# Side-chain edits in a minibinder against a Salibaculum phasin domain-containing protein

The starting design was a 71-residue minibinder that laid two helices against a largely helical surface of its target, a phasin domain-containing protein from Salibaculum.

Target sequence, possibly one domain of the protein: MTKKDKTADDPMGQVSEMMAQWQKMGLGAMNNMGAGWMEAMSDMGSEWLHFVSERVAKDVDFQHKLLHAKSPQDIQKIQSEFFQAAVDDYANETGKMVQLSRKVFEPDKDDG

Starting design: DDRSDARREILREVDRAIRARLRIVRDAAEALRSASSPAGVVAVFFSPGPELFMLDISLNRSIQRILRRLQ

Backbone model:
Amino acid sequence: MTKKDKTADDPMGQVSEMMAQWQKMGLGAMNNMGAGWMEAMSDMGSEWLHFVSERVAKDVDFQHKLLHAKSPQDIQKIQSEFFQAAVDDYANETGKMVQLSRKVFEPDKDDG
Amino acid sequence: DDRSDARREILREVDRAIRARLRIVRDAAEALRSASSPAGVVAVFFSPGPELFMLDISLNRSIQRILRRLQ
Repeated sequence: MTKKDKTADDPMGQVSEMMAQWQKMGLGAMNNMGAGWMEAMSDMGSEWLHFVSERVAKDVDFQHKLLHAKSPQDIQKIQSEFFQAAVDDYANETGKMVQLSRKVFEPDKDDG
Repeated sequence: DDRSDARREILREVDRAIRARLRIVRDAAEALRSASSPAGVVAVFFSPGPELFMLDISLNRSIQRILRRLQ
């Protein structure tokens, strides 16, 4: 039964653990650069980790919807909605990361 | 039958996409360990975005190809 079910559960747990470790390592590197950079890099790390976690969760949700699909037309609709969400998520994430990266390089342009 | 096989194949492709995302995250974490400058750290955060999106494009194409076989 069995390994595939554990693998699906394991990937979400693995993602969470790796993201936590990654955040701690990024903060450690920023300690050598001074306090001002810590907040900006933490914001970028948190946003990136959120983005990847959401993408994995949507992959798992997609699997669950496919298990309940009744027809090829249902599968096509589910897949179309999944892909549109990915396009939207990527576009939104790119904009957020650009804004957050400005805090790293231009901290005094915060309000415009 | 063909529909059961197609569903199984699609689910397998989704599982591969999940594993690929985890690999990309792991690779980025290791790159962050070796980053020595603010620009290097920012680059680590920006470089996986296109790769992650390409996974979604590739997955979409694979699923469409599989579904076309049912038509």

On the binder's first helix, Arg7 hydrogen-bonded to the target backbone at Leu66 and Ala69, and Arg21 formed a salt bridge with target Asp59. On the second, Phe45 and Phe46 rested against a patch that included target Met44, Trp48 and Met97, while binder Asp56 paired with target Arg55.

All structures and binding changes were computed, and none was checked by experiment.

## L11N/F46L/L70I

The L11N/F46L/L70I mutant ranked about level with the starting design, which was retained. Binder Asn11 traded nonpolar contact with target Leu66 and Leu67 for hydrogen bonds to Gln63. Binder Leu46 reached only target Met97, where phenylalanine had also met Met44, Val98 and Ser101, and binder Ile70 drew back from target Pro72. The new hydrogen bonds may have offset the lost packing.

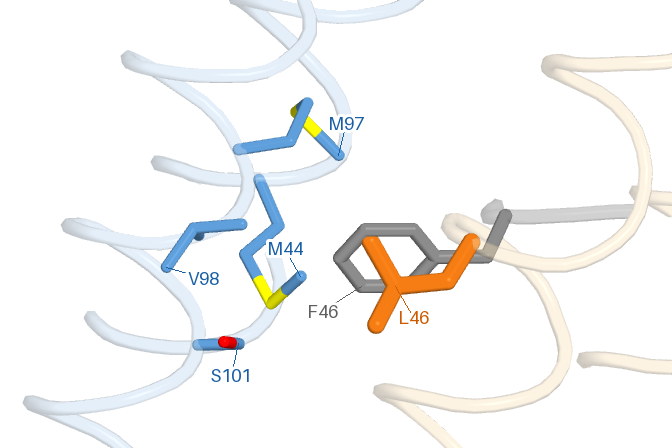
F46L with target Met44, Met97, Val98 and Ser101, showing the old side chain in gray, the new one in orange and target residues in blue. In every panel, a dashed line is a polar contact in that particular model; a bond that most other predictions lack is treated as absent in the text.

## P48G

Predicted affinity rose with P48G, and this mutant became the best design so far. In the binder's second helix, Pro48 had leaned on target Trp48, which glycine only grazed, and binder Asn60 gained a backbone hydrogen bond with target Gln79. Proline distorts helices, so removing it may have let this one settle more favorably.

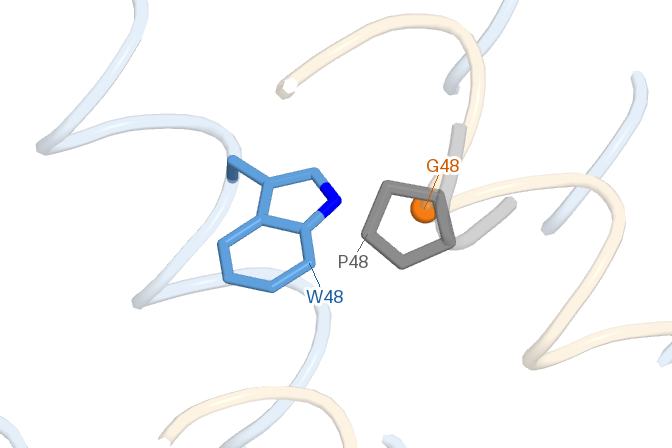
P48G beside target Trp48.

## F45Y

F45Y weakened the modelled interaction and was dropped. Binder Tyr45 hydrogen-bonded to the backbone of target Met41 but lacked the phenylalanine's contacts with target Trp22 and Met97. Accommodating a hydroxyl in this mostly nonpolar pocket probably displaced the ring.

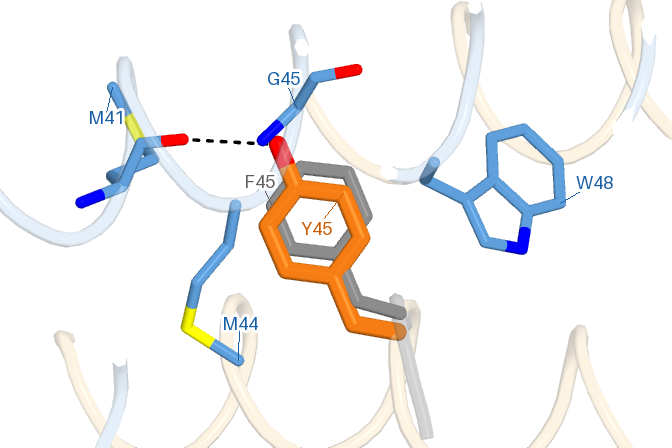
F45Y with target Met41, Met44, Gly45 and Trp48, with the old binder laid onto the new pose.

## P38R/G49L/D56Q

P38R/G49L/D56Q left predicted affinity essentially unchanged and was not kept. Binder Arg38 added a hydrogen bond to the backbone of target Val104, and binder Leu49 reached target Phe51, Glu93 and Met97. At binder position 56, glutamine replaced the salt bridge to target Arg55 with a hydrogen bond, a loss of charge pairing that may have cancelled gains elsewhere.

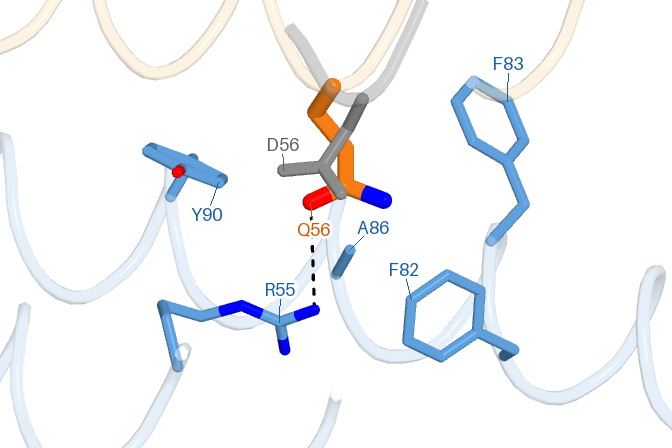
D56Q among target Arg55, Phe82, Phe83, Ala86 and Tyr90.

## R7K/D56T

Predicted affinity fell sharply with R7K/D56T. Binder Lys7 preserved the arginine's hydrogen bonds to the target backbone. Binder Thr56 still bonded to target Tyr90 but lost the Arg55 salt bridge and the Ala86 contact. The pose shifted, rearranging contacts along the first helix. A neutral, branched residue less suited to helices is a plausible cause, although D56T was not tested alone.

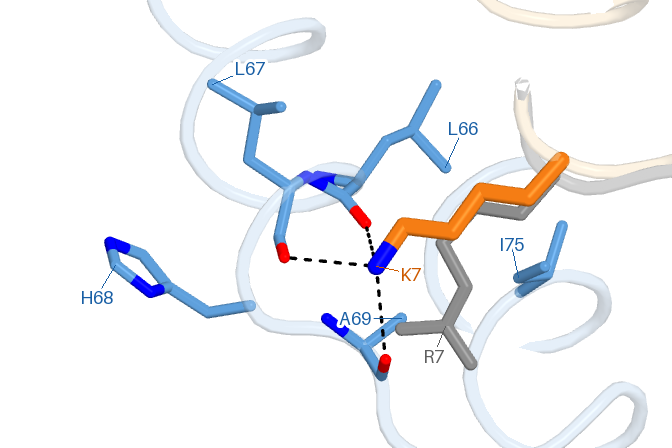
R7K with target Leu66, Leu67, Ala69 and Ile75, with the old binder laid onto the new pose.

## R7K/D15N/G49L

The modelled interaction grew stronger with R7K/D15N/G49L, and these edits joined P48G in the best design so far. Binder Lys7 maintained the bonds to the backbone of target Leu66, Leu67 and Ala69. Binder Asn15 hydrogen-bonded to target Gln63, which aspartate had scarcely reached. Binder Leu49 filled space against target Trp48, Phe51 and Glu93, where glycine had offered no side chain. Either new interaction could have helped, this time with the salt bridge from binder Asp56 intact.

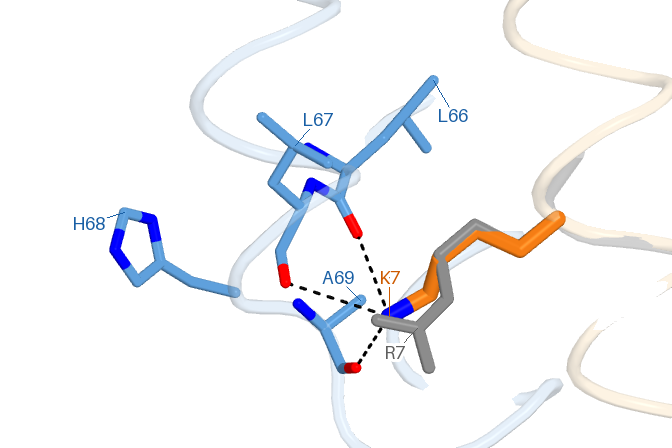
R7K beside target Leu66, Leu67, His68 and Ala69.

## I18E/A35Y/A39E

The I18E/A35Y/A39E mutant ranked far below the best design so far. Binder Ile18 had lain against target Pro11 and Asp59, whereas glutamate only brushed Val56 and Asp59. Neither Tyr35, in the binder's loop, nor binder Glu39 found a lasting partner. Lost packing and an added negative charge near target Asp59 probably contributed.

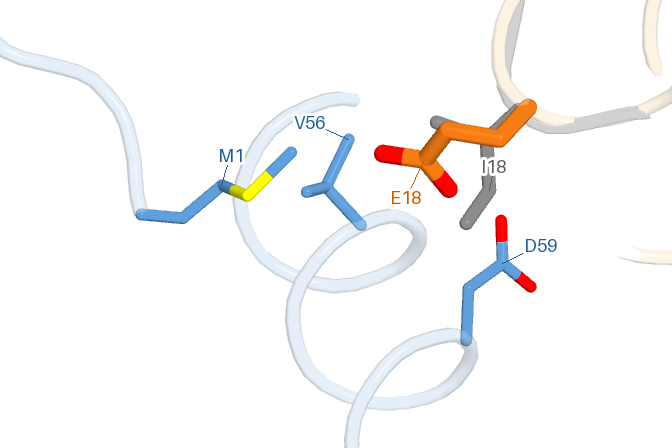
I18E near target Met1, Val56 and Asp59, with the old binder superimposed.

## L52F

L52F lowered predicted affinity. Binder Phe52 kept the leucine's contacts with target Tyr90 but exchanged Trp48 for Val52 and Arg55, and binder Arg21 stopped packing against target Arg55. The larger ring may have crowded the neighboring charged residues.

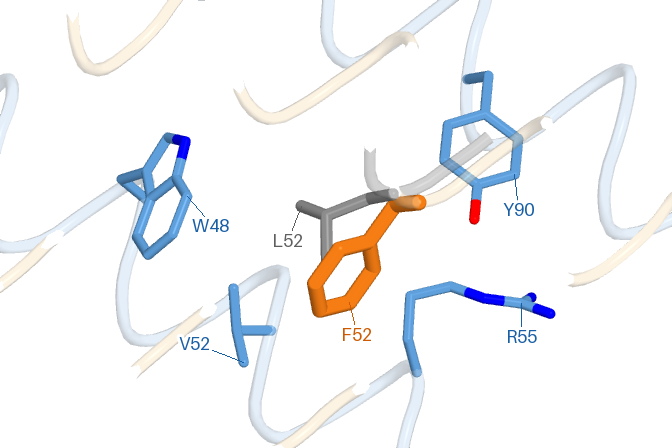
L52F among target Trp48, Val52, Arg55 and Tyr90.

## S37N/P38W/F45Y

With S37N/P38W/F45Y, the modelled interaction got weaker. Binder Asn37 remained peripheral, while Trp38 spread beyond target Trp37 to residues including Met33, Met41 and Phe105. Binder Tyr45 bonded to target Glu93 and lost Trp22 and Gly45. The result agreed with that for F45Y alone, and the tryptophan's broader contact did not rescue it.

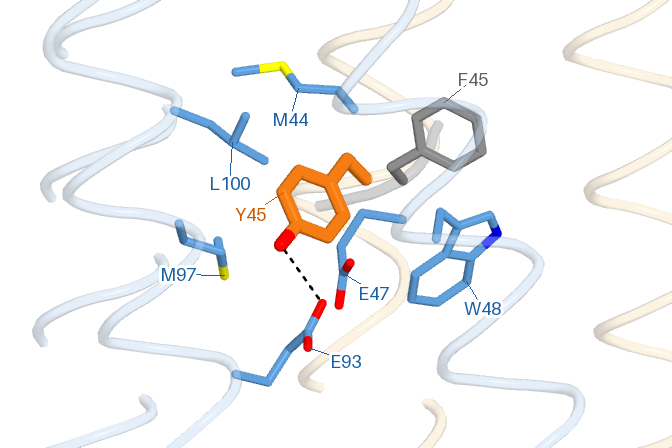
F45Y with target Met44, Trp48, Glu93 and Met97, with the old binder superimposed.

## R19K

R19K made no appreciable difference to the ranking and was not carried forward. Arg19, on the binder's first helix, had no stable partner, and lysine reached target Thr7. That contact near the start of the target chain apparently added little.

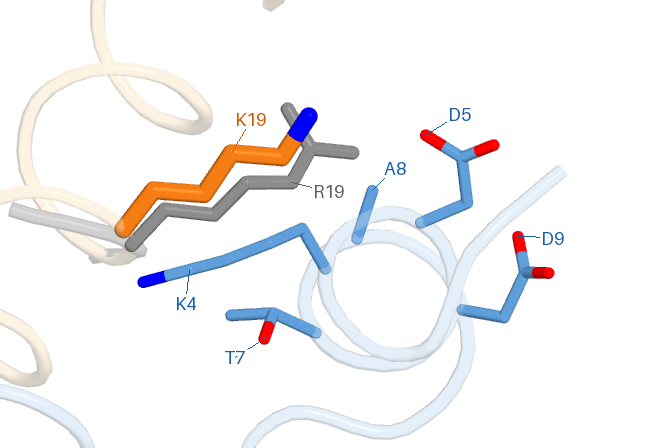
R19K near target Lys4, Asp5, Thr7, Ala8 and Asp9.

## D56E/L59F

D56E/L59F made the modelled interaction much weaker. Binder Glu56 retained the salt bridge to target Arg55 but lost the hydrogen bond to Tyr90, and binder Phe59 touched target Phe62 as well as Phe82. Binder Lys7 and Leu11 both lost contacts with target Leu66. The larger side chains may have disturbed the seating of the first helix, and conserving the charge was not enough.

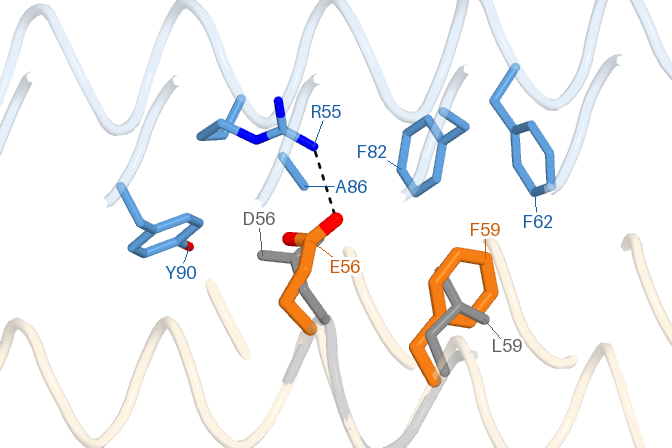
D56E/L59F with target Arg55, Phe62, Phe82, Ala86 and Tyr90, with the old binder superimposed.

## V25A

Predicted affinity held about steady with V25A, which was not adopted. Binder Val25 had contacted target Met18, Trp48 and Val52, while alanine only skimmed Val52. Binder Leu52 gained contact with target Phe51, but the contacts did not clearly explain why the smaller residue was tolerated.

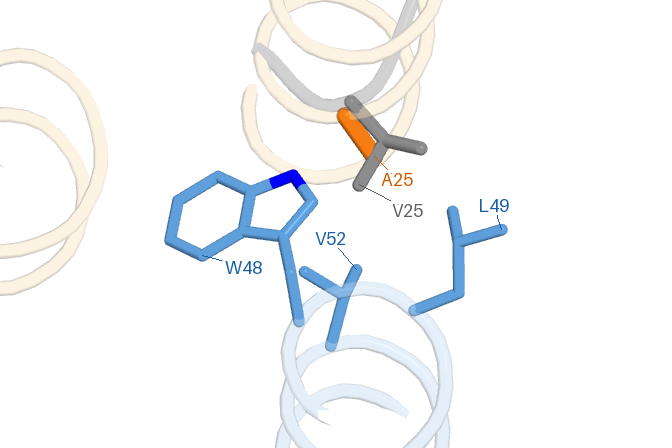
V25A with target Trp48, Leu49 and Val52, with the old binder superimposed.

## I24R/F45H/L59A

The I24R/F45H/L59A mutant ranked lower. Binder Arg24 gave up the isoleucine's contact with target Trp48, and binder Ala59 fell short of target Phe82. Binder His45 bonded to target Glu93 but lost Trp22, Met44 and Gly45. Each edit removed nonpolar packing, so any of them could have contributed.

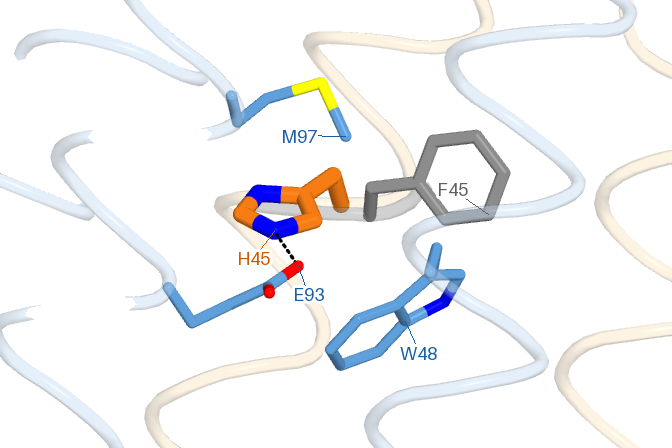
F45H with target Trp48, Glu93 and Met97, with the old binder superimposed.

## L49W

Predicted affinity fell with L49W. Binder Trp49 kept the leucine's partners and added target Tyr90 and a hydrogen bond to Thr94, but binder Phe46 lost target Met97. The bulky indole may have gained its contacts at the expense of nearby packing.

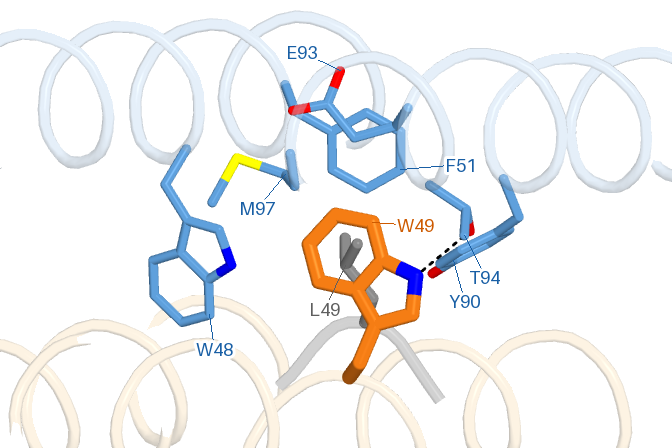
L49W among target Trp48, Phe51, Tyr90, Glu93, Thr94 and Met97.

## V42I

V42I ranked on a par with the best design so far, so valine stayed. Binder Ile42 still met target Met44 and Val104, though no longer Phe105. This nonpolar patch seemed to accept either branched side chain.

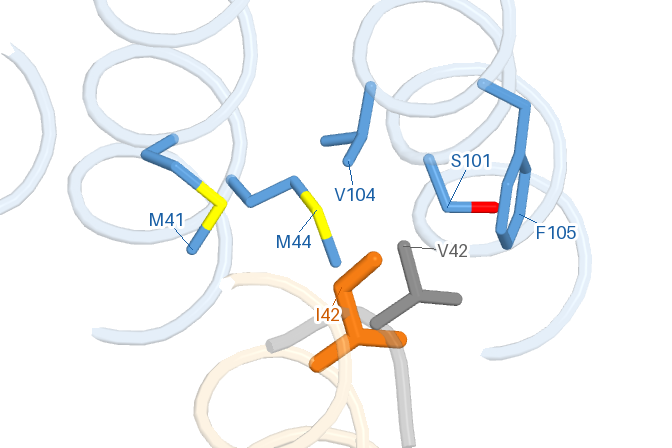
V42I with target Met41, Met44, Ser101, Val104 and Phe105.

## N15F/L22M

N15F/L22M gave a weaker modelled interaction. Binder Phe15 lay against target Gln63 but could not supply the asparagine's hydrogen bond. Binder Met22 made no persistent contact, where leucine had touched target Val15. Either loss on the first helix could account for the decline.

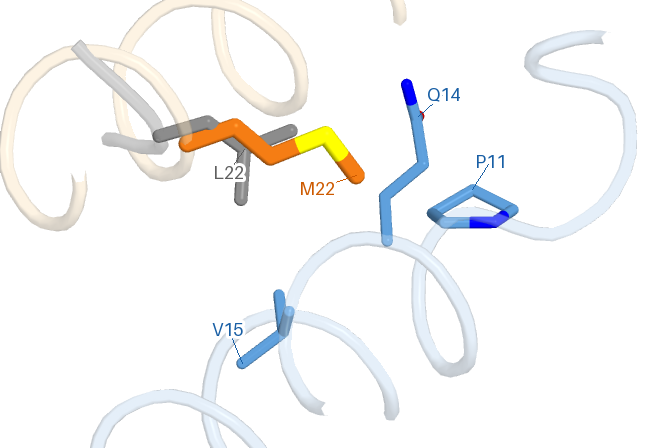
L22M near target Pro11, Gln14 and Val15.

## R21M/R26K/R33K

R21M/R26K/R33K produced a steep fall in predicted affinity. Binder Met21 stayed against target Val56 and Asp59 but lost the salt bridge to Asp59 and the hydrogen bond to Tyr90. Binder position 26 remained marginal, and Lys33 lost target Met25. Some bonds from binder Lys7 to the target backbone also disappeared. Removal of binder Arg21 seems the likeliest cause, though it was not isolated.

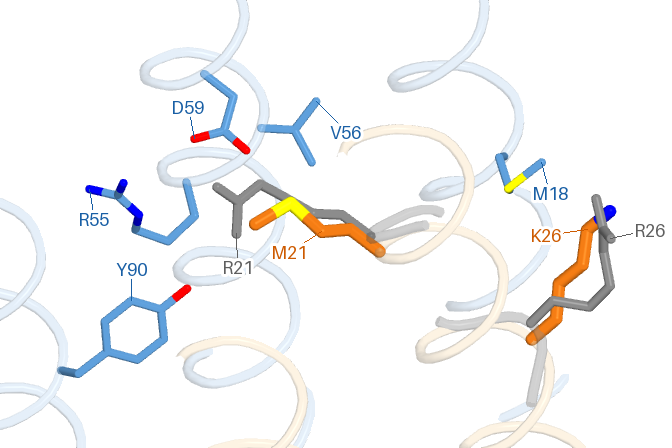
R21M/R26K with target Met18, Arg55, Val56, Asp59 and Tyr90.

## L11R/P38R

The L11R/P38R mutant ranked higher and became the best design so far. Binder Arg11 kept a backbone hydrogen bond with target Gln63 while shedding the leucine's packing on Gln63 and Leu66. Binder Arg38 retained target Trp37 and extended to Val104, bonding to its backbone. That bond may have secured this end of the second helix, but it had also formed in the neutral P38R/G49L/D56Q mutant, so neither edit could be credited alone.

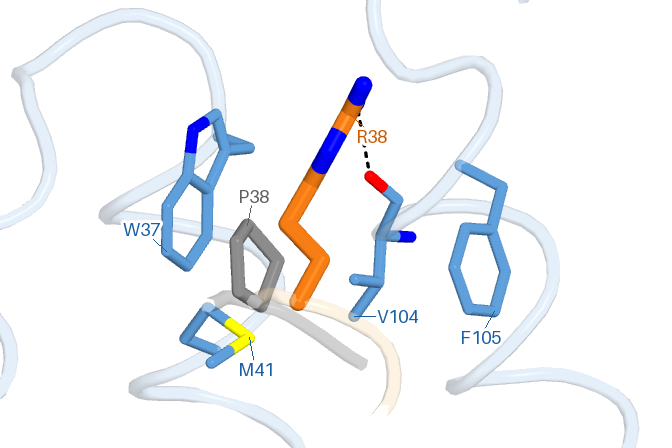
P38R with target Trp37, Met41, Val104 and Phe105.

## R21E/L22F

The modelled interaction became far weaker with R21E/L22F, which was discarded. Binder Glu21 replaced the salt bridge to target Asp59 with a close approach of like charges and lost the bond to target Tyr90. Binder Phe22 met target Gln14, Val15 and Met18, just as leucine had. Together with the mutant containing R21M, this pointed to loss of the arginine as the probable cause.

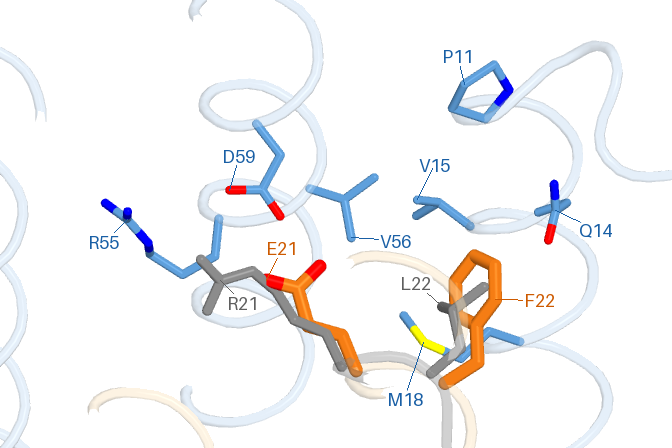
R21E/L22F with target Gln14, Val15, Met18, Arg55, Val56 and Asp59.

## Final design: R7K/L11R/D15N/P38R/P48G/G49L

The best design overall carried R7K/L11R/D15N/P38R/P48G/G49L. It ranked far above the starting design, and its interface was predicted with confidence.

Final sequence: DDRSDAKREIRREVNRAIRARLRIVRDAAEALRSASSRAGVVAVFFSGLPELFMLDISLNRSIQRILRRLQ

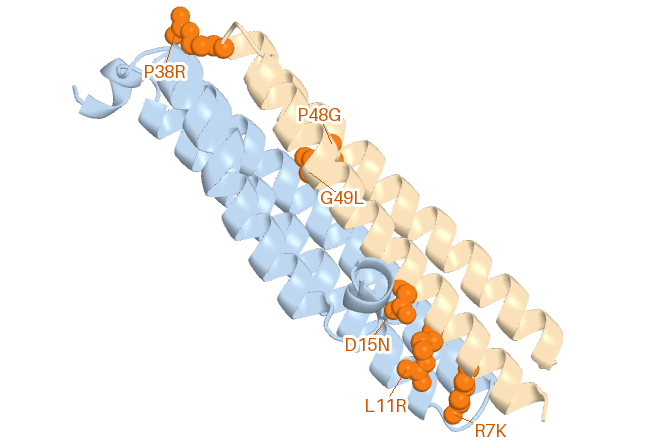
The final complex, with the target in pale blue, the binder in pale orange and side chains that differ from the start as orange spheres.

## What the predictions favored

At the center of the interface, the predictions favored complementary charges: binder Arg21 against target Asp59 and binder Asp56 against target Arg55, each also bonded to target Tyr90. Mutants replacing either ranked much lower, except the one carrying Gln56, although all included other edits.

Around target Trp48, they favored closely fitted nonpolar side chains on the binder: phenylalanine at 45, leucine at 49 and 52, and valine or isoleucine nearby at 42. Glycine was preferred to proline at binder position 48. Toward the ends of the interface, the best design used hydrogen-bond donors, with binder Lys7 and Arg38 reaching the target backbone and binder Asn15 reaching target Gln63, though their separate contributions were unresolved. Binder positions 19 and 25 tolerated the substitutions tried.

The predictions argued against polar rings at binder position 45, bulky aromatics at 49 or 52 and, less directly, acidic side chains at 18 or 21 near target Asp59. Extra contacts did not reliably raise predicted affinity when they came at the cost of the existing fit.